# Substitutions in a minibinder against a Vibrionaceae STAS domain-containing protein

The target was a STAS domain-containing protein from Vibrionaceae.

Target sequence: MGFSLGEQLDITQVMDLKDRLQAELEQSDSLLIDGSEVSRVDAPGLQLLLTARNLCNNQSIGWKWEGASGELVGAAKTLGLIEPLGLVDFAE

Starting binder sequence: SNDANVREITFTVENVTEDEAIEALLEAYIERYKLARELYPDASKDEIEFDGDVPKGFDETRPNVQTMSAYVRGELVVRGTLTLIPKPPQ

Here is the predicted structure of the unmutated complex.
């Protein structure tokens, strides 16, 4: 049901993820994101997510996390993106 | 290698819309990744990492400047800035 980020939220997958995400947003009034399997994440991957969040806000599309791995939350925390990405409930 | 020089890439894109900004940012990361792979052809994808600010939005009123760096095995190999000049507001 949710949109899975897979294991690699990084430079090797970012263009593919962008295409898949764009297709998902054309079909839905909300995005339910599963980041529970993310094991590698980098700056371009997080940049993609932030852009997707901005698009959802601009188009009144819901943005909600189904799950988030420790690697994803840790990287977001290091870069100050917990609140911008809506990951507050997963940060401790 | 004796040639541990850091490559610098400075690039400016003019008349940028918000939609074009994300593509420019992703392409800039891809360029750095390709160059890191070219300079260190034995490096795996897990050994190539990026560092830089991740801007929280696109400011349509002024140039948006982002420093983007790539590292191989913890060592800086590519550095530089991408400047995105938005379409004129007036």
């Amino acid at each position: 049901m949710g949109f899975s980020l897979g294991e690699q939220l990084d430079i090797t997958q970012v263009m593919d993820l962008k295409d898949r995400l764009q297709a998902e947003l054309e079909q839905s009034d909300s995005l339910l994101i599963d980041g529970s399997e993310v094991s590698r994440v980098d700056a371009p991957g997080l940049q993609l997510l932030l852009t997707a969040r901005n698009l959802c806000n601009n188009q009144s599309i819901g943005w909600k996390w189904e799950g988030a791995s420790g690697e994803l939350v840790g990287a977001a925390k290091t870069l100050g993106l917990i609140e911008p990405l809506g990951l507050v409930d997963f940060a401790e | 290698s004796n040639d541990a020089n850091v490559r610098e890439i400075t690039f400016t894109v003019e008349n940028v819309t918000e939609d074009e900004a994300i593509e420019a940012l992703l392409e800039a990361y891809i360029e750095r990744y390709k160059l890191a792979r070219e300079l260190y052809p034995d490096a795996s994808k897990d050994e190539i990492e990026f560092d830089g600010d991740v801007p929280k939005g696109f400011d349509e009123t002024r140039p948006n400047v982002q420093t983007m760096s790539a590292y191989v095995r913890g060592e800086l190999v590519v550095r530089g800035t991408l400047t995105l000049i938005p379409k004129p507001p007036q």

Nothing was measured at the bench: all structures and effects on binding were computed predictions.

## Y29→W + Y33→L

With Y29→W + Y33→L in place, the binder was predicted to fall far short of the starting design, the first template. In the binder's first helix, Y29 had rested against target A43 and P44, and Y33 against target I11. The mutant could not be placed reliably. Enlarging one ring and removing the other may have spoiled the fit to these nonpolar residues.

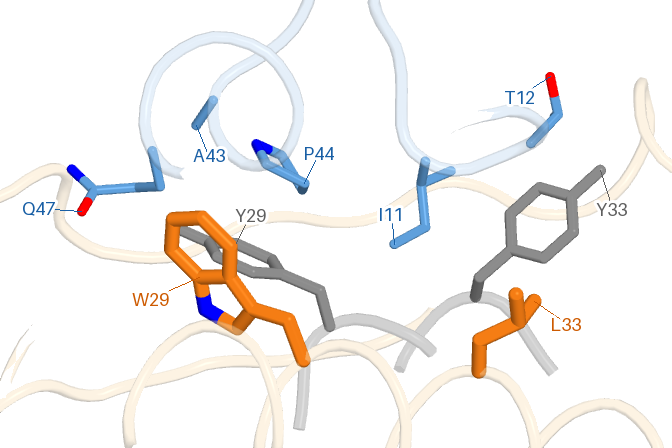
Y29→W + Y33→L near target I11, T12, A43, P44 and Q47, with old side chains gray, new ones orange and target residues blue. Only one of the repeated predictions is pictured each time, with dashes for its possible hydrogen bonds; the text goes by what most predictions agree on, which may be fewer bonds.

## E49→F + K56→I

E49→F + K56→I yielded a binder expected to grip about as firmly as the template, which was retained. Strand position 49 only grazed target R40 with either side chain. In the binder's loop, I56 lost contact with target L81 but kept both the packing against P84 and the backbone hydrogen bond to N54, a bond that needs no lysine side chain.

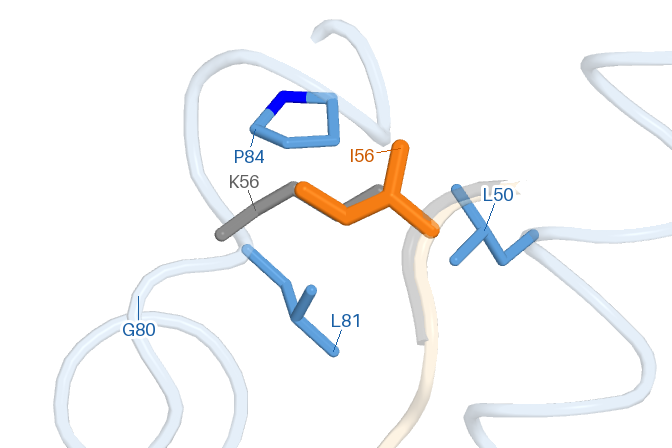
K56→I beside target L50, G80, L81 and P84.

## E27→L + I30→V

The point about E27→L + I30→V was that it left the modelled interaction essentially unchanged, and the template stood. Both helix positions faced target M15: L27 made closer contact than the glutamate had, and V30 preserved the isoleucine's packing. Extra nonpolar surface around this methionine apparently offered little.

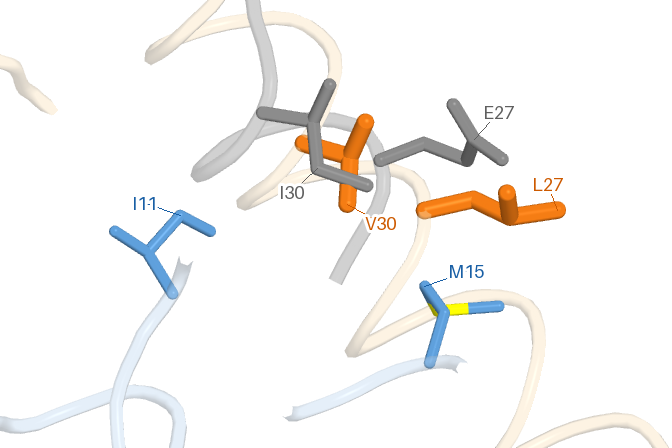
E27→L + I30→V beside target I11 and M15.

## I30→S + I48→D

For I30→S + I48→D, predicted affinity was severely compromised. Binder I30 had lain against target M15, while I48, in the second strand, had made a backbone hydrogen bond to target R40. No dependable bound arrangement emerged. Both substitutions removed hydrophobic bulk, and aspartate, a poor strand former, may have unsettled the backbone that met R40.

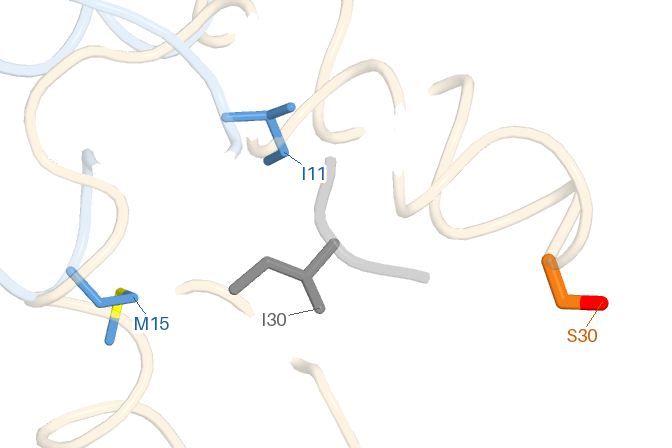
I30→S, superimposed on the template's pose, near target I11 and M15.

## D51→K + P55→L

With D51→K + P55→L in place, the binder was predicted to outbind the template, and it became the new one. Strand position 51 had no persistent target contact before or after. In the loop, P55 had merely brushed target Q47 and L50, whereas L55 formed a backbone hydrogen bond to Q47. Replacing proline frees an amide and relaxes the backbone, a plausible source of the gain, although D51→K may have contributed.

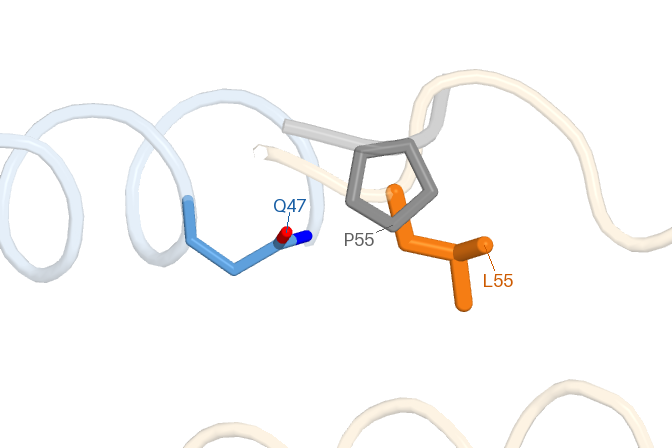
P55→L beside target Q47.

## E23→Q + F50→K

E23→Q + F50→K gave a binder whose computed grip was far weaker than the template's. Helix residue E23 had formed a salt bridge with target K18, and strand residue F50 had covered target I11 and P44. The mutant's position on the target was uncertain. Neutralizing the acid, bringing a charge to a nonpolar patch, or both could have been responsible.

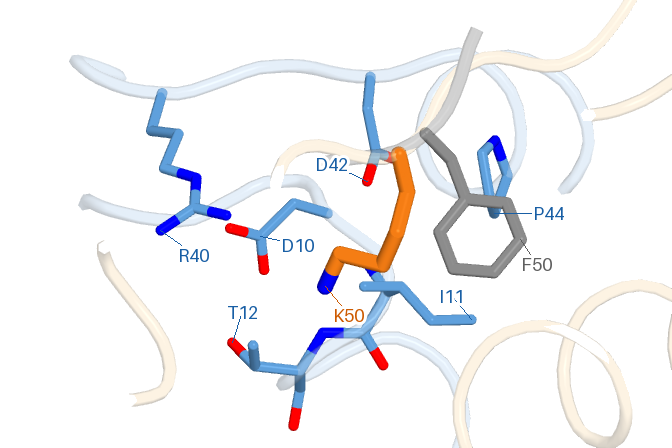
F50→K, superimposed on the template's pose, near target I11, R40, D42 and P44.

## I22→N + F50→K

The effect of I22→N + F50→K was to weaken the predicted interaction greatly. In the helix, N22 kept the isoleucine's contact with target T51 and added a hydrogen bond to Q47. Binder K50 still lay against target I11 and P44, but binder D46 lost its hydrogen bonds to target Q8 and R40. Polar replacements can occupy the same sites while paying more to shed water, which probably happened here.

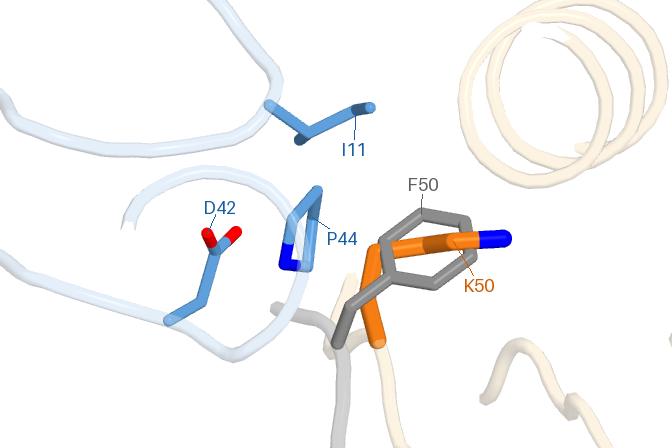
F50→K beside target I11, D42 and P44.

## Y29→R + I48→M

For Y29→R + I48→M, computed affinity was sharply reduced, and no trustworthy complex was obtained. Binder Y29 had covered target A43 and P44, which offer arginine no countercharge. Methionine could in principle have kept the backbone bond from binder I48 to target R40, so the arginine seemed the likelier cause, though it was never tried alone.

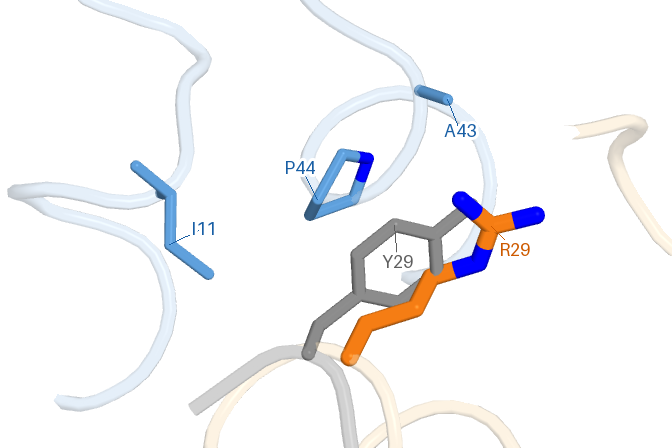
Y29→R near target I11, A43 and P44.

## E49→V + V54→Q

With E49→V + V54→Q in place, the binder was expected to underperform the template. Position 49 gave up only a marginal contact with target R40. Loop residue V54, however, had nestled against target A43, Q47 and L81, whereas Q54 scarcely reached Q47. This largely nonpolar site appeared ill suited to an amide.

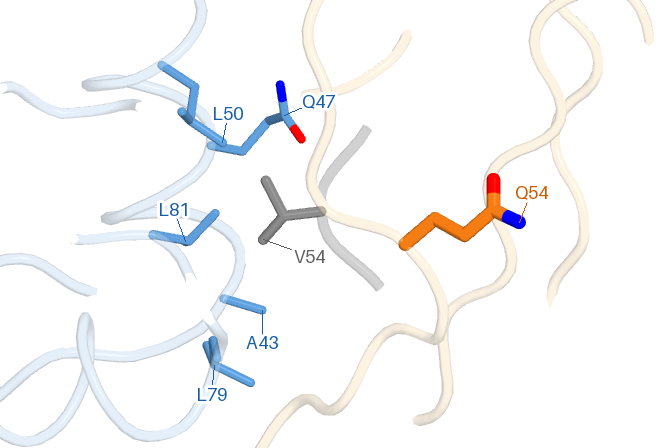
V54→Q near target A43, Q47, L50, L79 and L81.

## D46→F + L55→F

D46→F + L55→F produced a binder predicted to hold the target far less firmly than the template did, with no well-defined placement. Loop residue D46 had made a salt bridge and a backbone hydrogen bond with target R40, and a hydrogen bond with Q8. Phenylalanine cannot reproduce a carboxylate's chemistry. The second ring may also have disturbed the loop where binder L55 had bonded to target Q47.

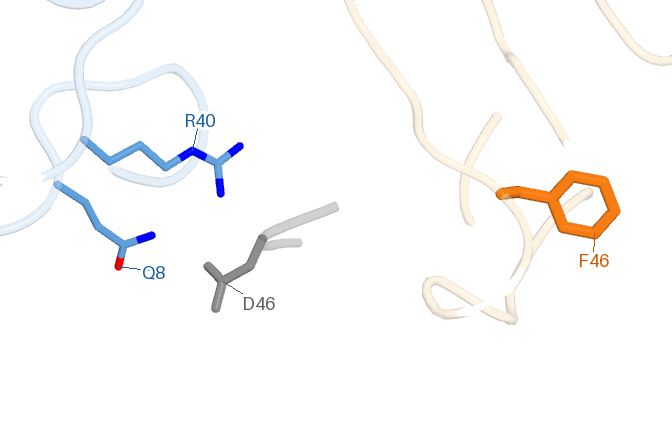
D46→F, superimposed on the template's pose, near target Q8 and R40.

## V54→F + L55→S

The thing to know about V54→F + L55→S was that it left predicted binding about level, so the template was kept. The binder shifted, and F54 extended the valine's contacts to target L46, L50 and L79. Meanwhile, binder S55 lacked the backbone bond to target Q47, and binder E23 lost its salt bridge to target K18. Gains and losses may have cancelled.

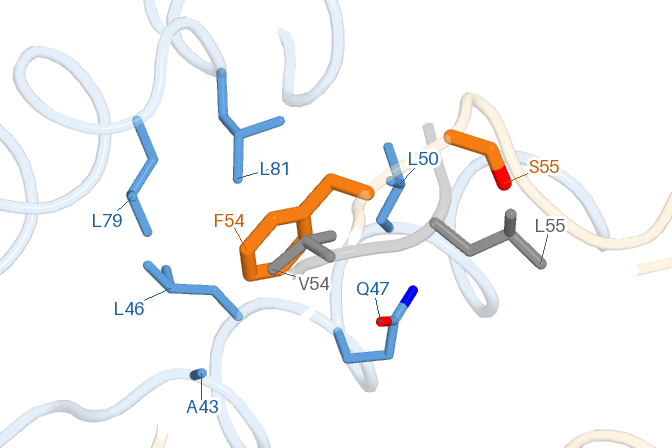
V54→F + L55→S among target A43, L46, Q47, L50, L79 and L81.

## I30→S + E49→Q

For I30→S + E49→Q, modelled affinity was essentially unaltered, and the template remained. Binder S30 only skimmed target I11 and M15, while Q49, like the glutamate, hardly met target R40. Packing from position 30 thus seemed dispensable. By inference, the earlier loss with I30→S + I48→D owed more to the aspartate, although the templates differed.

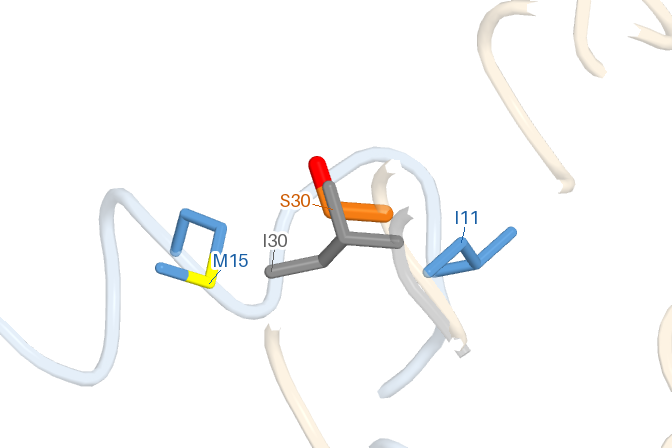
I30→S beside target I11 and M15.

## Y33→A + K56→F

With Y33→A + K56→F in place, the binder was predicted to trail the template by a wide margin, and its bound position was unresolved. Binder Y33 had covered target I11 and T12; binder K56 had touched target L81 and hydrogen-bonded to the backbone of L79. Since other replacements at position 56 were tolerated, loss of the tyrosine ring was the stronger suspect.

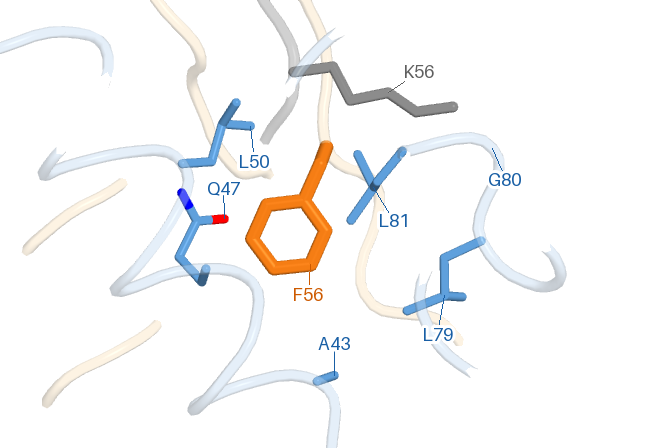
K56→F, superimposed on the template's pose, near target L50, L79, G80 and L81.

## L26→N + Y29→F

L26→N + Y29→F yielded a binder with a looser computed grip than the template's. In the helix, N26 retained little of the leucine's packing against target Q47, and F29 kept contact with target P44 but not A43. The leucine's nonpolar bulk, the tyrosine's hydroxyl, or both presumably helped seat the helix.

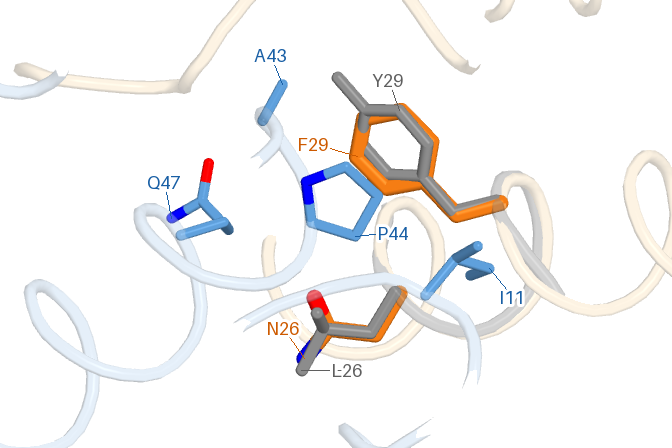
L26→N + Y29→F near target I11, A43, P44 and Q47.

## L55→D + K56→P

The consequence of L55→D + K56→P was a weaker predicted interaction. Binder D55 lost the backbone bond to target Q47, while P56 stayed against target L81 but lost the lysine's bond to L79. New hydrogen bonds from binder D19 to target N54 and N58 apparently did not make up for the loosened loop.

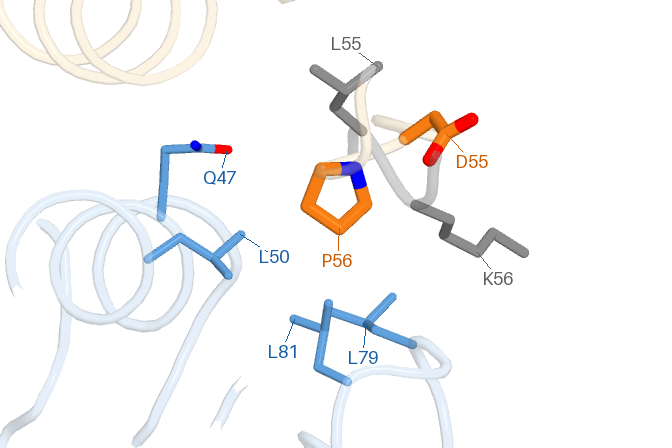
L55→D + K56→P near target Q47, L50, L79 and L81, with the template superimposed on the mutant's pose.

## D19→E + K56→P

For D19→E + K56→P, predicted affinity was improved, and the mutant became the template. Helix residue E19 only brushed target L55, where the aspartate had made no lasting contact. The binder shifted, and P56 made a backbone hydrogen bond to target N54 in place of the lysine's contacts. Binder E18 gained contacts with target L55 and N58, and binder I22 with target K18. The benefit may have come from this reseating, and the result suggested that L55→D had burdened the preceding mutant.

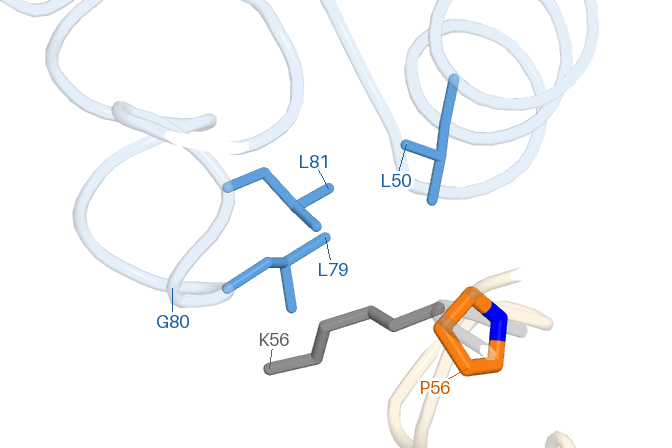
K56→P near target L50, L79, G80 and L81.

## E23→I + L55→F

With E23→I + L55→F in place, the binder was expected to bind far more weakly than the template. Binder E23 had leaned against target K18, but I23 found no stable partner, and binder E18 and I22 also lost packing. Binder F55 kept the backbone bond to target Q47. The lost contacts pointed to the helix, yet both mutants bearing L55→F fared very poorly, so the ring could not be cleared.

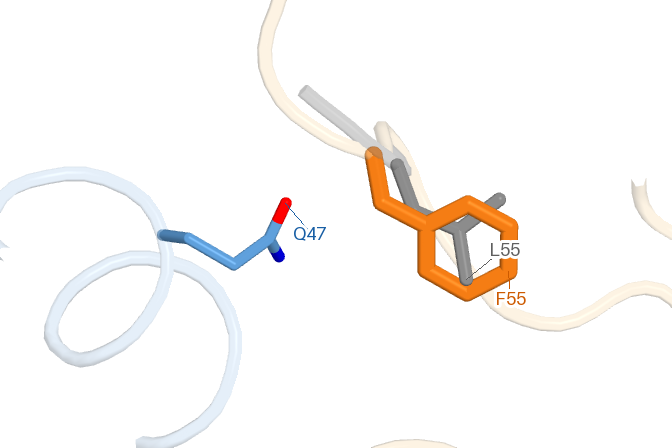
Binder L55→F beside target Q47.

## The final design and what the target favored

The best design carried D19→E + D51→K + P55→L + K56→P. It was predicted to bind far better than the starting design, with a confidently modelled interface.

Final binder sequence: SNDANVREITFTVENVTEEEAIEALLEAYIERYKLARELYPDASKDEIEFKGDVLPGFDETRPNVQTMSAYVRGELVVRGTLTLIPKPPQ

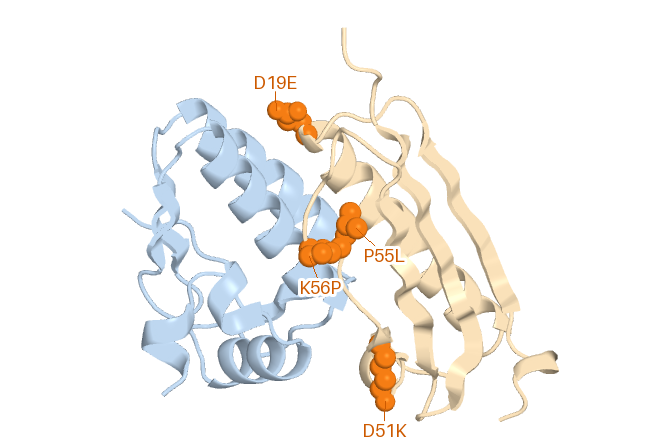
The whole final complex, with the target pale blue, the binder pale orange and side chains that differ from the start shown as orange spheres.

Because substitutions came in pairs, preferences at single positions remained inferences. The predictions favored a nonpolar center. Aromatic side chains at binder positions 29, 33 and 50 covered target I11, A43 and P44, with Y29 also hydrogen-bonding to target Q47. Aliphatic binder residues I22, L25 and L26 lay along the target's helices, and position 54 suited valine or phenylalanine near target L81.

Around this center, the predictions favored keeping binder D46 opposite target R40, binder E23 beside target K18, and I48 in the binder's strand. They also favored a binder loop, here L55 and P56, that presented its backbone to target Q47 and N54. Binder positions 27, 30 and 49 tolerated change without evident benefit.

The changes to avoid, by the same predictions, were charged or amide side chains at the nonpolar positions, removal of the ring at 33, loss of the acids at 23 and 46, and aspartate or phenylalanine at binder position 55.